Design review: a minibinder against ribosomal RNA small subunit methyltransferase A

Target, from Mycoplasma mobile: MSHNFKKSLGQNFLQDKNIIEKIVNFIPLENEDVLEIGPGQGALTNLLVKKSKNVLAYEIDKELIPFLKEKIKAKNFTLKHEDFLKSEIDFQDKKIIIANIPYFITSDILFKIFENHKFFTKALIMVQKEIADKLIAKANDSNYGKLSVSSQFFANIKKVINVPRTCFYPQPNVDSAVVYFEFKNDIENIDIEKFLVFIKTCFSQQRKKLSNNLKNVYDLEKIKSVLKKLNLSFEVRPQQIDLNVYKILFYELN

Starting binder, 63 residues: SRRERLFDRQREFASRHGGSDDREFFEEIDRLEADTIFADDDDDSEEFDEIEEEFRELRRKYR

Folding the sequences together gives this model.
Amino acid sequence: MSHNFKKSLGQNFLQDKNIIEKIVNFIPLENEDVLEIGPGQGALTNLLVKKSKNVLAYEIDKELIPFLKEKIKAKNFTLKHEDFLKSEIDFQDKKIIIANIPYFITSDILFKIFENHKFFTKALIMVQKEIADKLIAKANDSNYGKLSVSSQFFANIKKVINVPRTCFYPQPNVDSAVVYFEFKNDIENIDIEKFLVFIKTCFSQQRKKLSNNLKNVYDLEKIKSVLKKLNLSFEVRPQQIDLNVYKILFYELN
Amino acid sequence: SRRERLFDRQREFASRHGGSDDREFFEEIDRLEADTIFADDDDDSEEFDEIEEEFRELRRKYR
Repeated sequence: MSHNFKKSLGQNFLQDKNIIEKIVNFIPLENEDVLEIGPGQGALTNLLVKKSKNVLAYEIDKELIPFLKEKIKAKNFTLKHEDFLKSEIDFQDKKIIIANIPYFITSDILFKIFENHKFFTKALIMVQKEIADKLIAKANDSNYGKLSVSSQFFANIKKVINVPRTCFYPQPNVDSAVVYFEFKNDIENIDIEKFLVFIKTCFSQQRKKLSNNLKNVYDLEKIKSVLKKLNLSFEVRPQQIDLNVYKILFYELN
Repeated sequence: SRRERLFDRQREFASRHGGSDDREFFEEIDRLEADTIFADDDDDSEEFDEIEEEFRELRRKYR
């Protein structure tokens, strides 16, 4: 069921001028093409059009479209009334992403971007603090999981700006952070789709050993052999394995 | 979807405690919402079963 009303109710508009300036100044934007997802009332957009070569924005809320067209008069601004998740990505030049979106669709937006990673160089994305902590977590960190491995496969990721809930109107229930993504140019000759399915399988039961999660997909003796080859305990948990080792596991089991 | 329904229930429960200064409550509900957003919405429901149980426990705690 679509929750257009809840997307509307989940709109928390960034109003803190110091945070807005930190975001638009974090990446040098001269001669860069910017993709803004969810411009809202144009708080970031107003500055982005002054600092960037071109700004392309996707906004799903039809009520914001006339407002944004009136507010943002720049010749380098293109506004699409369109759901980014349903859009077809085929850009001539790589873009830098700036996004402040309803938190319910954060997963969908992130994986849409990752699927299209070759069209992007960098991203700054506003997310809930808990999500930011998962995105940057390393092996053996309490926040490390499926999202950590899957996202870090595509990008070098840093939490760069803490954003207290008081910086928004209306105020959300949780603190936020801006997360910086630097997309990798050379995703190896790994079948990306199969790798992501593999990681999903490895983390399918959060509190179980890696071998327990894999045994329904792979032969148990092969699992034992590969873990031994990599000097990993048969009792190893998915949270104890870093991205580079996951790539080797994928190669050895597939 | 199960994810959408669970998220809606969590938001409704949080809104009934909206304006509260109970920091612990909002940290717990935020964690459940984040887990729900990133839970797989396919044929393996163990992840959602775990989140549902944690949400039930939270509802009992903050009844």

The target site ran from Y103–F111 across E130–K134 and K146–L147, flanked by R165 and N173–D175 and by K200–R207. All structures and binding effects here were computed, not measured in a laboratory. The starting binder, which could not be placed confidently on the target, served as the first lead.

Design 1. F7Y added a hydroxyl in binder helix 1, where no contacts could be assigned. Compared with the current lead, it produced about equivalent predicted binding. The placement stayed uncertain, and the change was not kept.

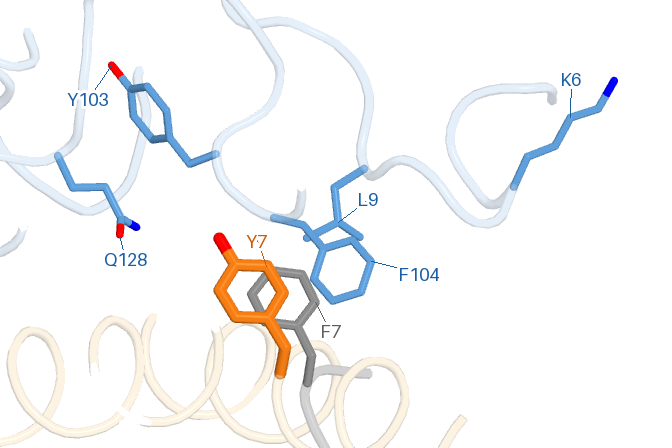
F7Y near target Y103 and F104, with the old side chain gray, the new one orange and target residues blue. The close-ups each come from a single predicted structure, whose polar contacts are dashed; the text counts only contacts that most of the models share.

Design 2. I37Q/E46L altered helices 2 and 3, neither at a position with known contacts. Bearing these changes, the binder was predicted to bind less strongly. No reliable pose emerged to explain why, and both were dropped.

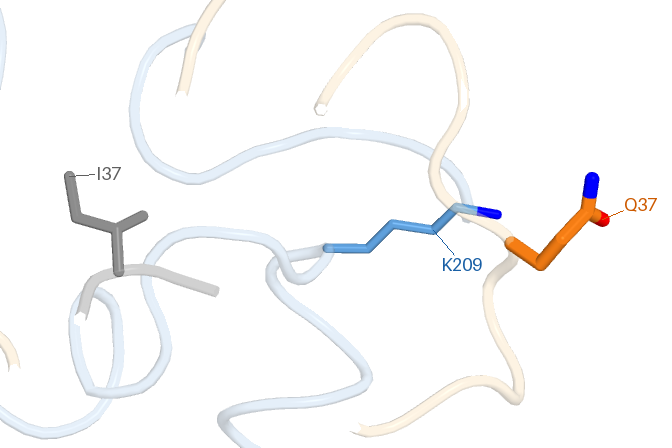
I37Q near target K209, with the old binder superimposed on the new pose.

Design 3. A34Y/D40W put large aromatics into helix 2 and the following loop of the still unplaced binder. The pair was a setback for predicted binding and was discarded. The binding mode remained unresolved.

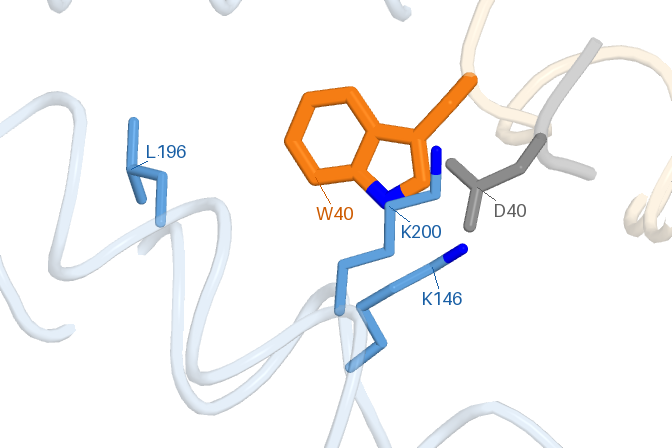
D40W with target K146, L196 and K200.

Design 4. F26Q/D30I replaced an aromatic and an acid in helix 2, again without established partners. It produced roughly the same modelled binding. The pose was still doubtful, and the lead stood.

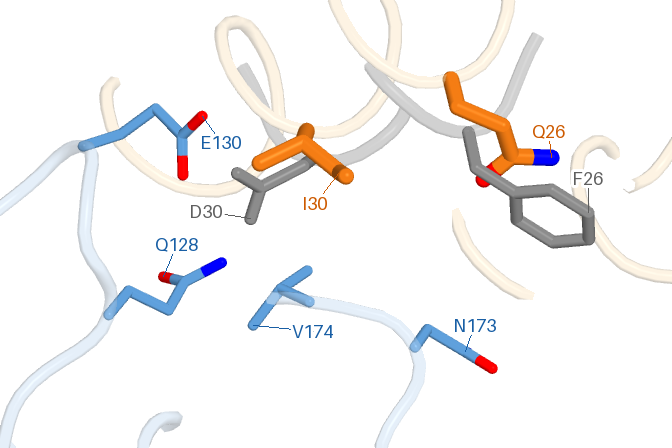
F26Q/D30I with target Q128, E130, N173 and V174.

Design 5. E4P/D8S removed two helix 1 acids whose contacts were unknown. The resulting binder was expected to bind less strongly and was set aside. Proline may have disturbed the helix, but there was no trustworthy pose to consult.

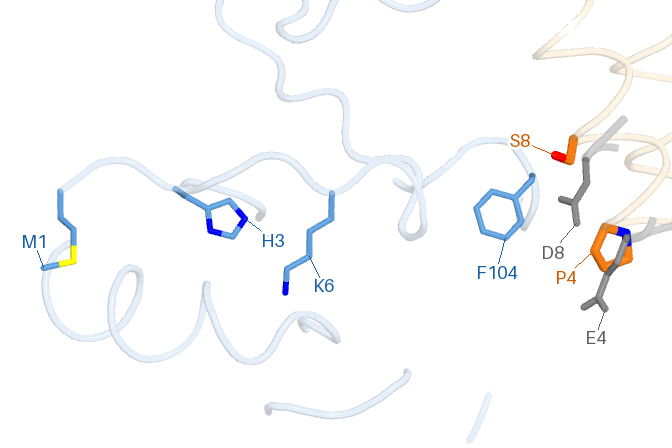
E4P/D8S with target M1, H3, K6 and F104.

Design 6. E46D shortened a helix 3 acid, which had no assignable partner, by one methylene. It improved predicted binding and became the current lead. The binder now had a defined pose: D46 made a backbone-to-backbone hydrogen bond with target S204, lay against Q205 and Q206, and hydrogen-bonded to the Q206 backbone. The shorter side chain probably held its carboxylate at the right distance from this loop.

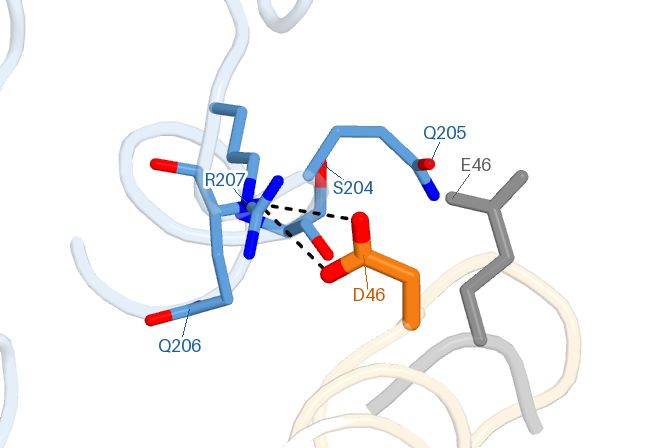
E46D with target S204, Q205, Q206 and R207.

Design 7. D30T/I37Q changed two helix 2 residues: D30 had rested on target V174, and I37 on F104. The pair produced tighter predicted binding and was carried forward. T30 touched target E130 as well as V174. Q37 still met F104, and added hydrogen bonds to the backbone of Y103, T106 and S107 and to the S107 side chain. Binder F38 also shifted from target T106 to F111. An amide plausibly suited these polar groups better than isoleucine, though the changes were not separated and I37Q had brought no gain alongside E46L.

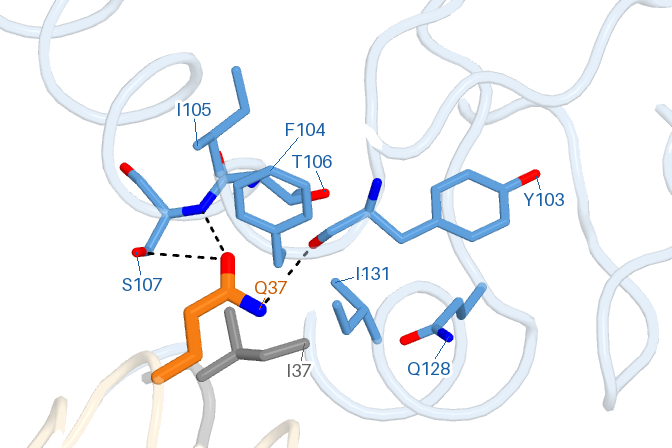
I37Q with target Y103, F104, T106 and S107.

Design 8. R23E/R31N replaced two helix 2 arginines; R23 had no consistent partner, and R31 only grazed target E130. This binder was predicted to bind far less strongly and was dropped. Its pose became unreliable, a larger effect than those sparse contacts explained.

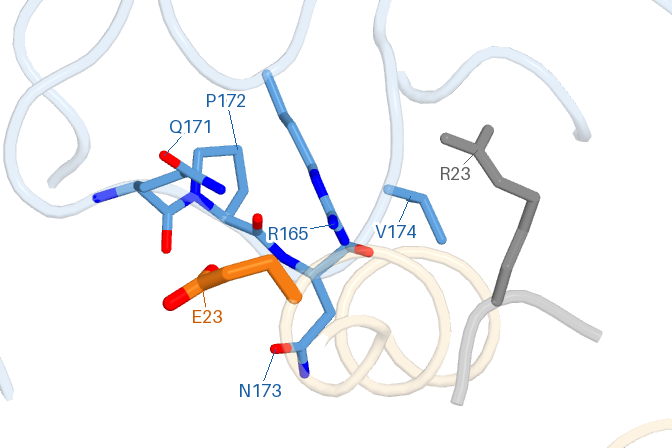
R23E near target R165 and N173, superimposed on the lead's pose.

Design 9. G18K/D46L changed a loop glycine with no lasting contacts and the aspartate bonded to target S204 and Q206. It was a major setback for predicted binding and was not kept. The binder could no longer be placed confidently. Leucine has no side-chain group for hydrogen bonding to Q206, a likely cause, though losing glycine's flexibility may also have mattered.

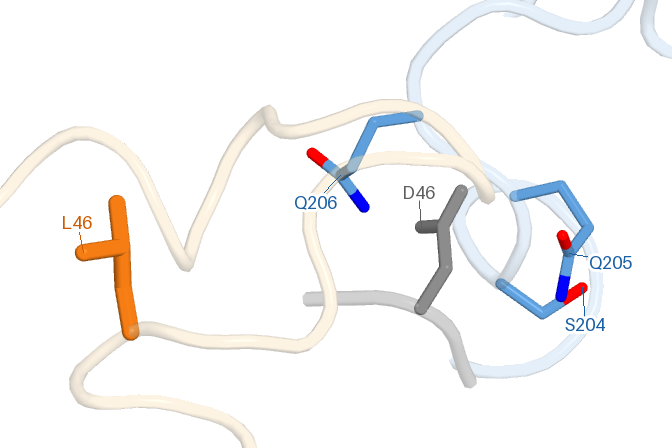
D46L with target S204–Q206, superimposed on the lead's pose.

Design 10. R11A/A34V trimmed a helix 1 arginine that brushed target F104 and enlarged a helix 2 alanine that sat on I131. It produced tighter modelled binding and became the current lead. V34 reached target E130 and K134 as well as I131, while A11 had no steady partner and binder F7 left F104. Fuller packing by valine was a plausible reason, although R11A may have contributed.

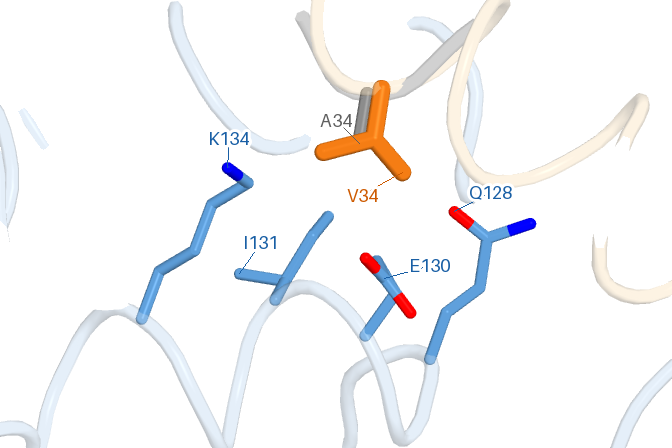
A34V with target E130, I131 and K134.

Design 11. R31L/F38Y altered helix 2, where R31 now formed a salt bridge with target E130 and F38 nestled among S107, L110, F111, I131 and L147. The variant was predicted to bind much less strongly and was discarded. L31 touched E130 without the salt bridge. Y38 hydrogen-bonded to the S107 backbone but lost L110, suggesting that the hydroxyl fitted this mostly nonpolar pocket poorly.

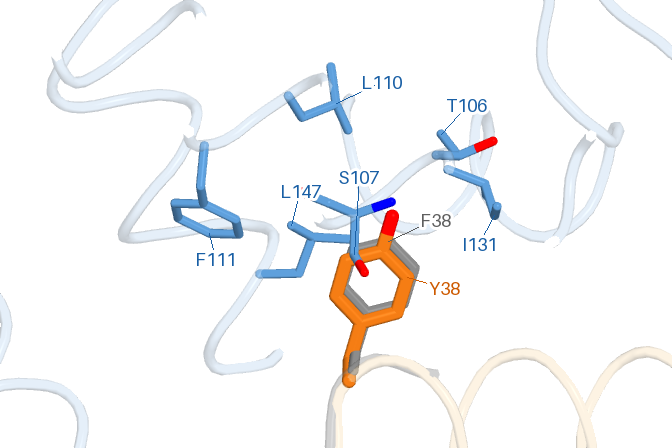
F38Y with target S107, L110, F111, I131 and L147.

Design 12. F38N put a small amide in place of the ring filling that pocket. It was a severe setback for computed binding, and the lead stood. No dependable pose remained. As a lone change, it isolated the importance of F38: asparagine presumably supplied neither the bulk nor the nonpolar surface needed.

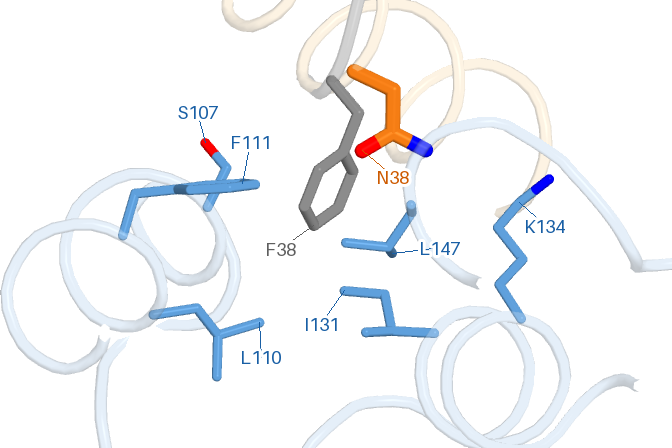
F38N with target L110, F111, I131 and L147, superimposed on the lead's pose.

Design 13. F26W/D46E enlarged the helix 2 ring lying on target N173 and lengthened the acid bonded to S204 and Q206. It produced looser predicted binding and was dropped. W26 still met N173, but E46 retained only its packing on Q205. Binder D44 also lost its hydrogen bond to target Q205, and binder E50 its contact with Q206. Glutamate was probably too long, consistent with design 6.

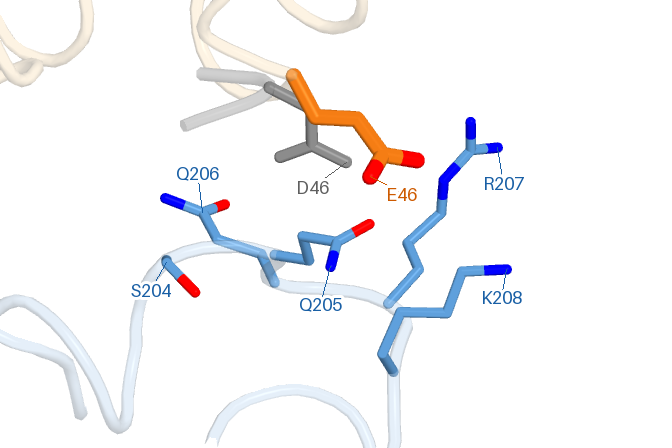
D46E with target S204–K208.

Design 14. R23Y/Q37L changed R23, now paired with target D175 and close to the like-charged R165, and Q37, with its hydrogen bonds to Y103, T106 and S107. The binder was expected to bind less strongly, so neither change was kept. Y23 lay on R165 without the salt bridge. L37 packed against Y103 and F104, hydrogen-bonding to S107 only through its own backbone. Either loss of polar contacts could have been responsible.

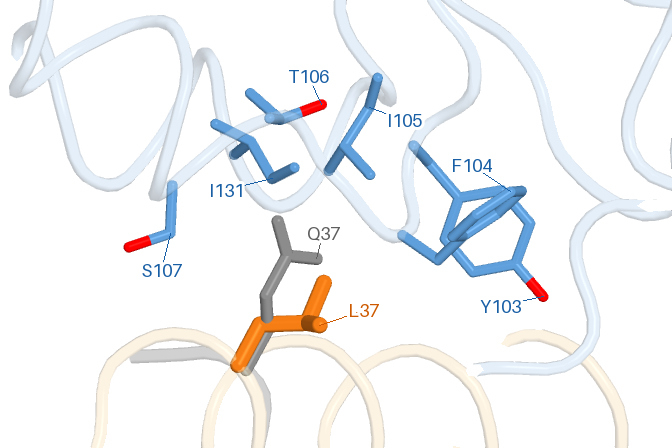
Q37L with target Y103, F104, T106 and S107.

Design 15. D21E/F38I lengthened a loop acid paired with target R165 and replaced the pocket phenylalanine. The pair was a large setback for predicted binding and was abandoned. The pose became uncertain. Branched isoleucine may have failed to fill the space of a flat ring, which would mean that hydrophobicity alone was not enough.

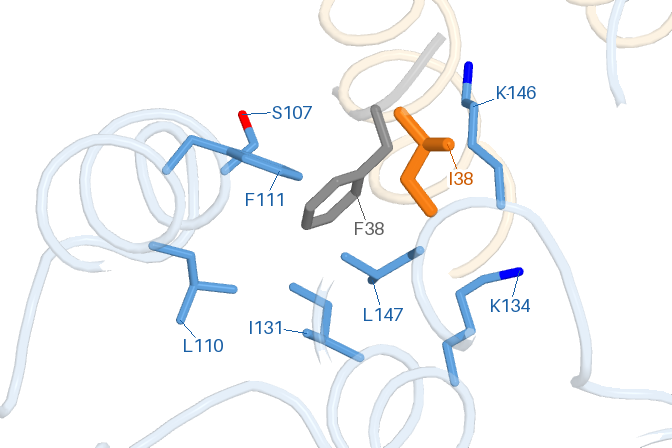
F38I with target L110, F111, I131 and L147, superimposed on the lead's pose.

Design 16. E27M/E47Y replaced E27 in helix 2, barely in reach of target V174, and E47 in helix 3, which paired with K146 and touched Q206. It produced far looser predicted binding and was dropped. M27 remained marginal, while Y47 kept only Q206. Binder D40 also lost target K146, and binder D44 and D46 lost their backbone hydrogen bonds to Q205 and S204. Removing the charge at 47 probably unsettled this whole region.

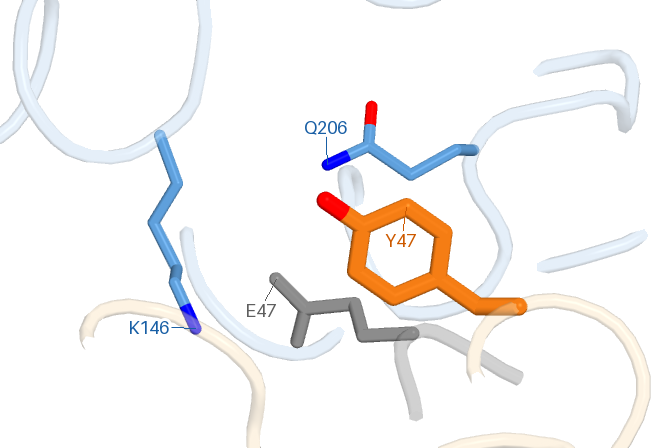
E47Y with target K146 and Q206.

Design 17. D21E/R31A changed the residues forming salt bridges with target R165 and E130. The binder was predicted to bind with essentially unchanged strength, and the lead was retained. Both bridges disappeared, although A31 still touched E130. They appeared dispensable, which pointed to the changes at F38 as the main cause in designs 11 and 15.

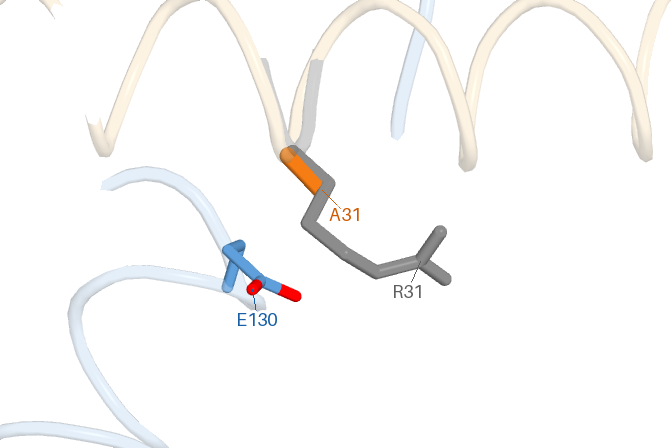
R31A with target E130.

Design 18. F38Y/E50P changed the pocket ring and a helix 3 glutamate that touched target Q206 and paired with R207. It was a major setback for modelled binding and was discarded. The binder had no credible placement. Tyrosine had already fared badly in design 11, and proline would both remove the salt bridge and be likely to distort the helix.

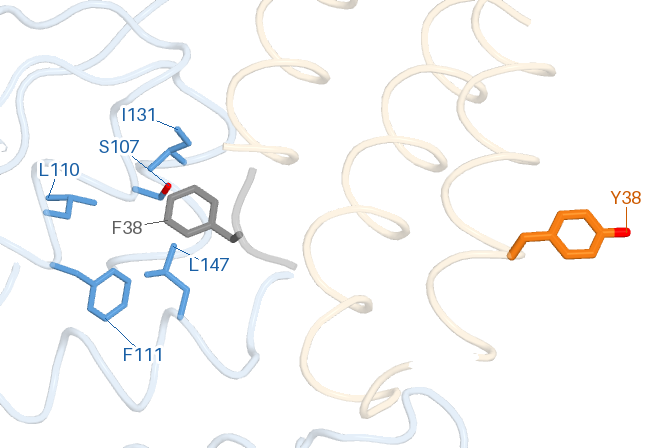
F38Y with target S107, L110, F111, I131 and L147, superimposed on the lead's pose.

Design 10 was the best overall, carrying R11A/D30T/A34V/I37Q/E46D. It had a confidently modelled interface and far better predicted binding than the start.

Final binder: SRRERLFDRQAEFASRHGGSDDREFFEEITRLEVDTQFADDDDDSDEFDEIEEEFRELRRKYR

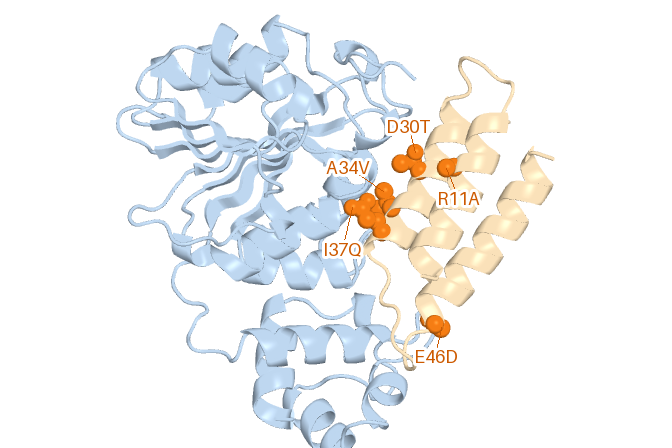
The final complex, with the target pale blue, the binder pale orange and side chains differing from the start as orange spheres.

The predictions favored two anchors, each supported by a single change. One was phenylalanine at binder position 38, in the pocket lined by target L110, F111, I131 and L147; every design with asparagine, isoleucine or tyrosine there fared far worse. The other was aspartate at binder position 46, against the target's S204–Q206 loop, where glutamate and leucine were disfavored.

On the evidence of paired changes, the predictions also favored glutamine at binder 37 for the backbone around target Y103–S107, valine at 34 against I131, and threonine at 30 beside V174. Acids at binder 40, 47 and 50 complemented target K146, K200 and R207, and designs replacing them were all predicted to bind less well. Binder R23, paired with target D175, also seemed worth keeping, whereas the salt bridges from binder D21 and R31 looked optional. The things to avoid were reshaping the pocket ring, lengthening the acid at 46, stripping charge opposite the basic patch and, more tentatively, placing proline in the helices.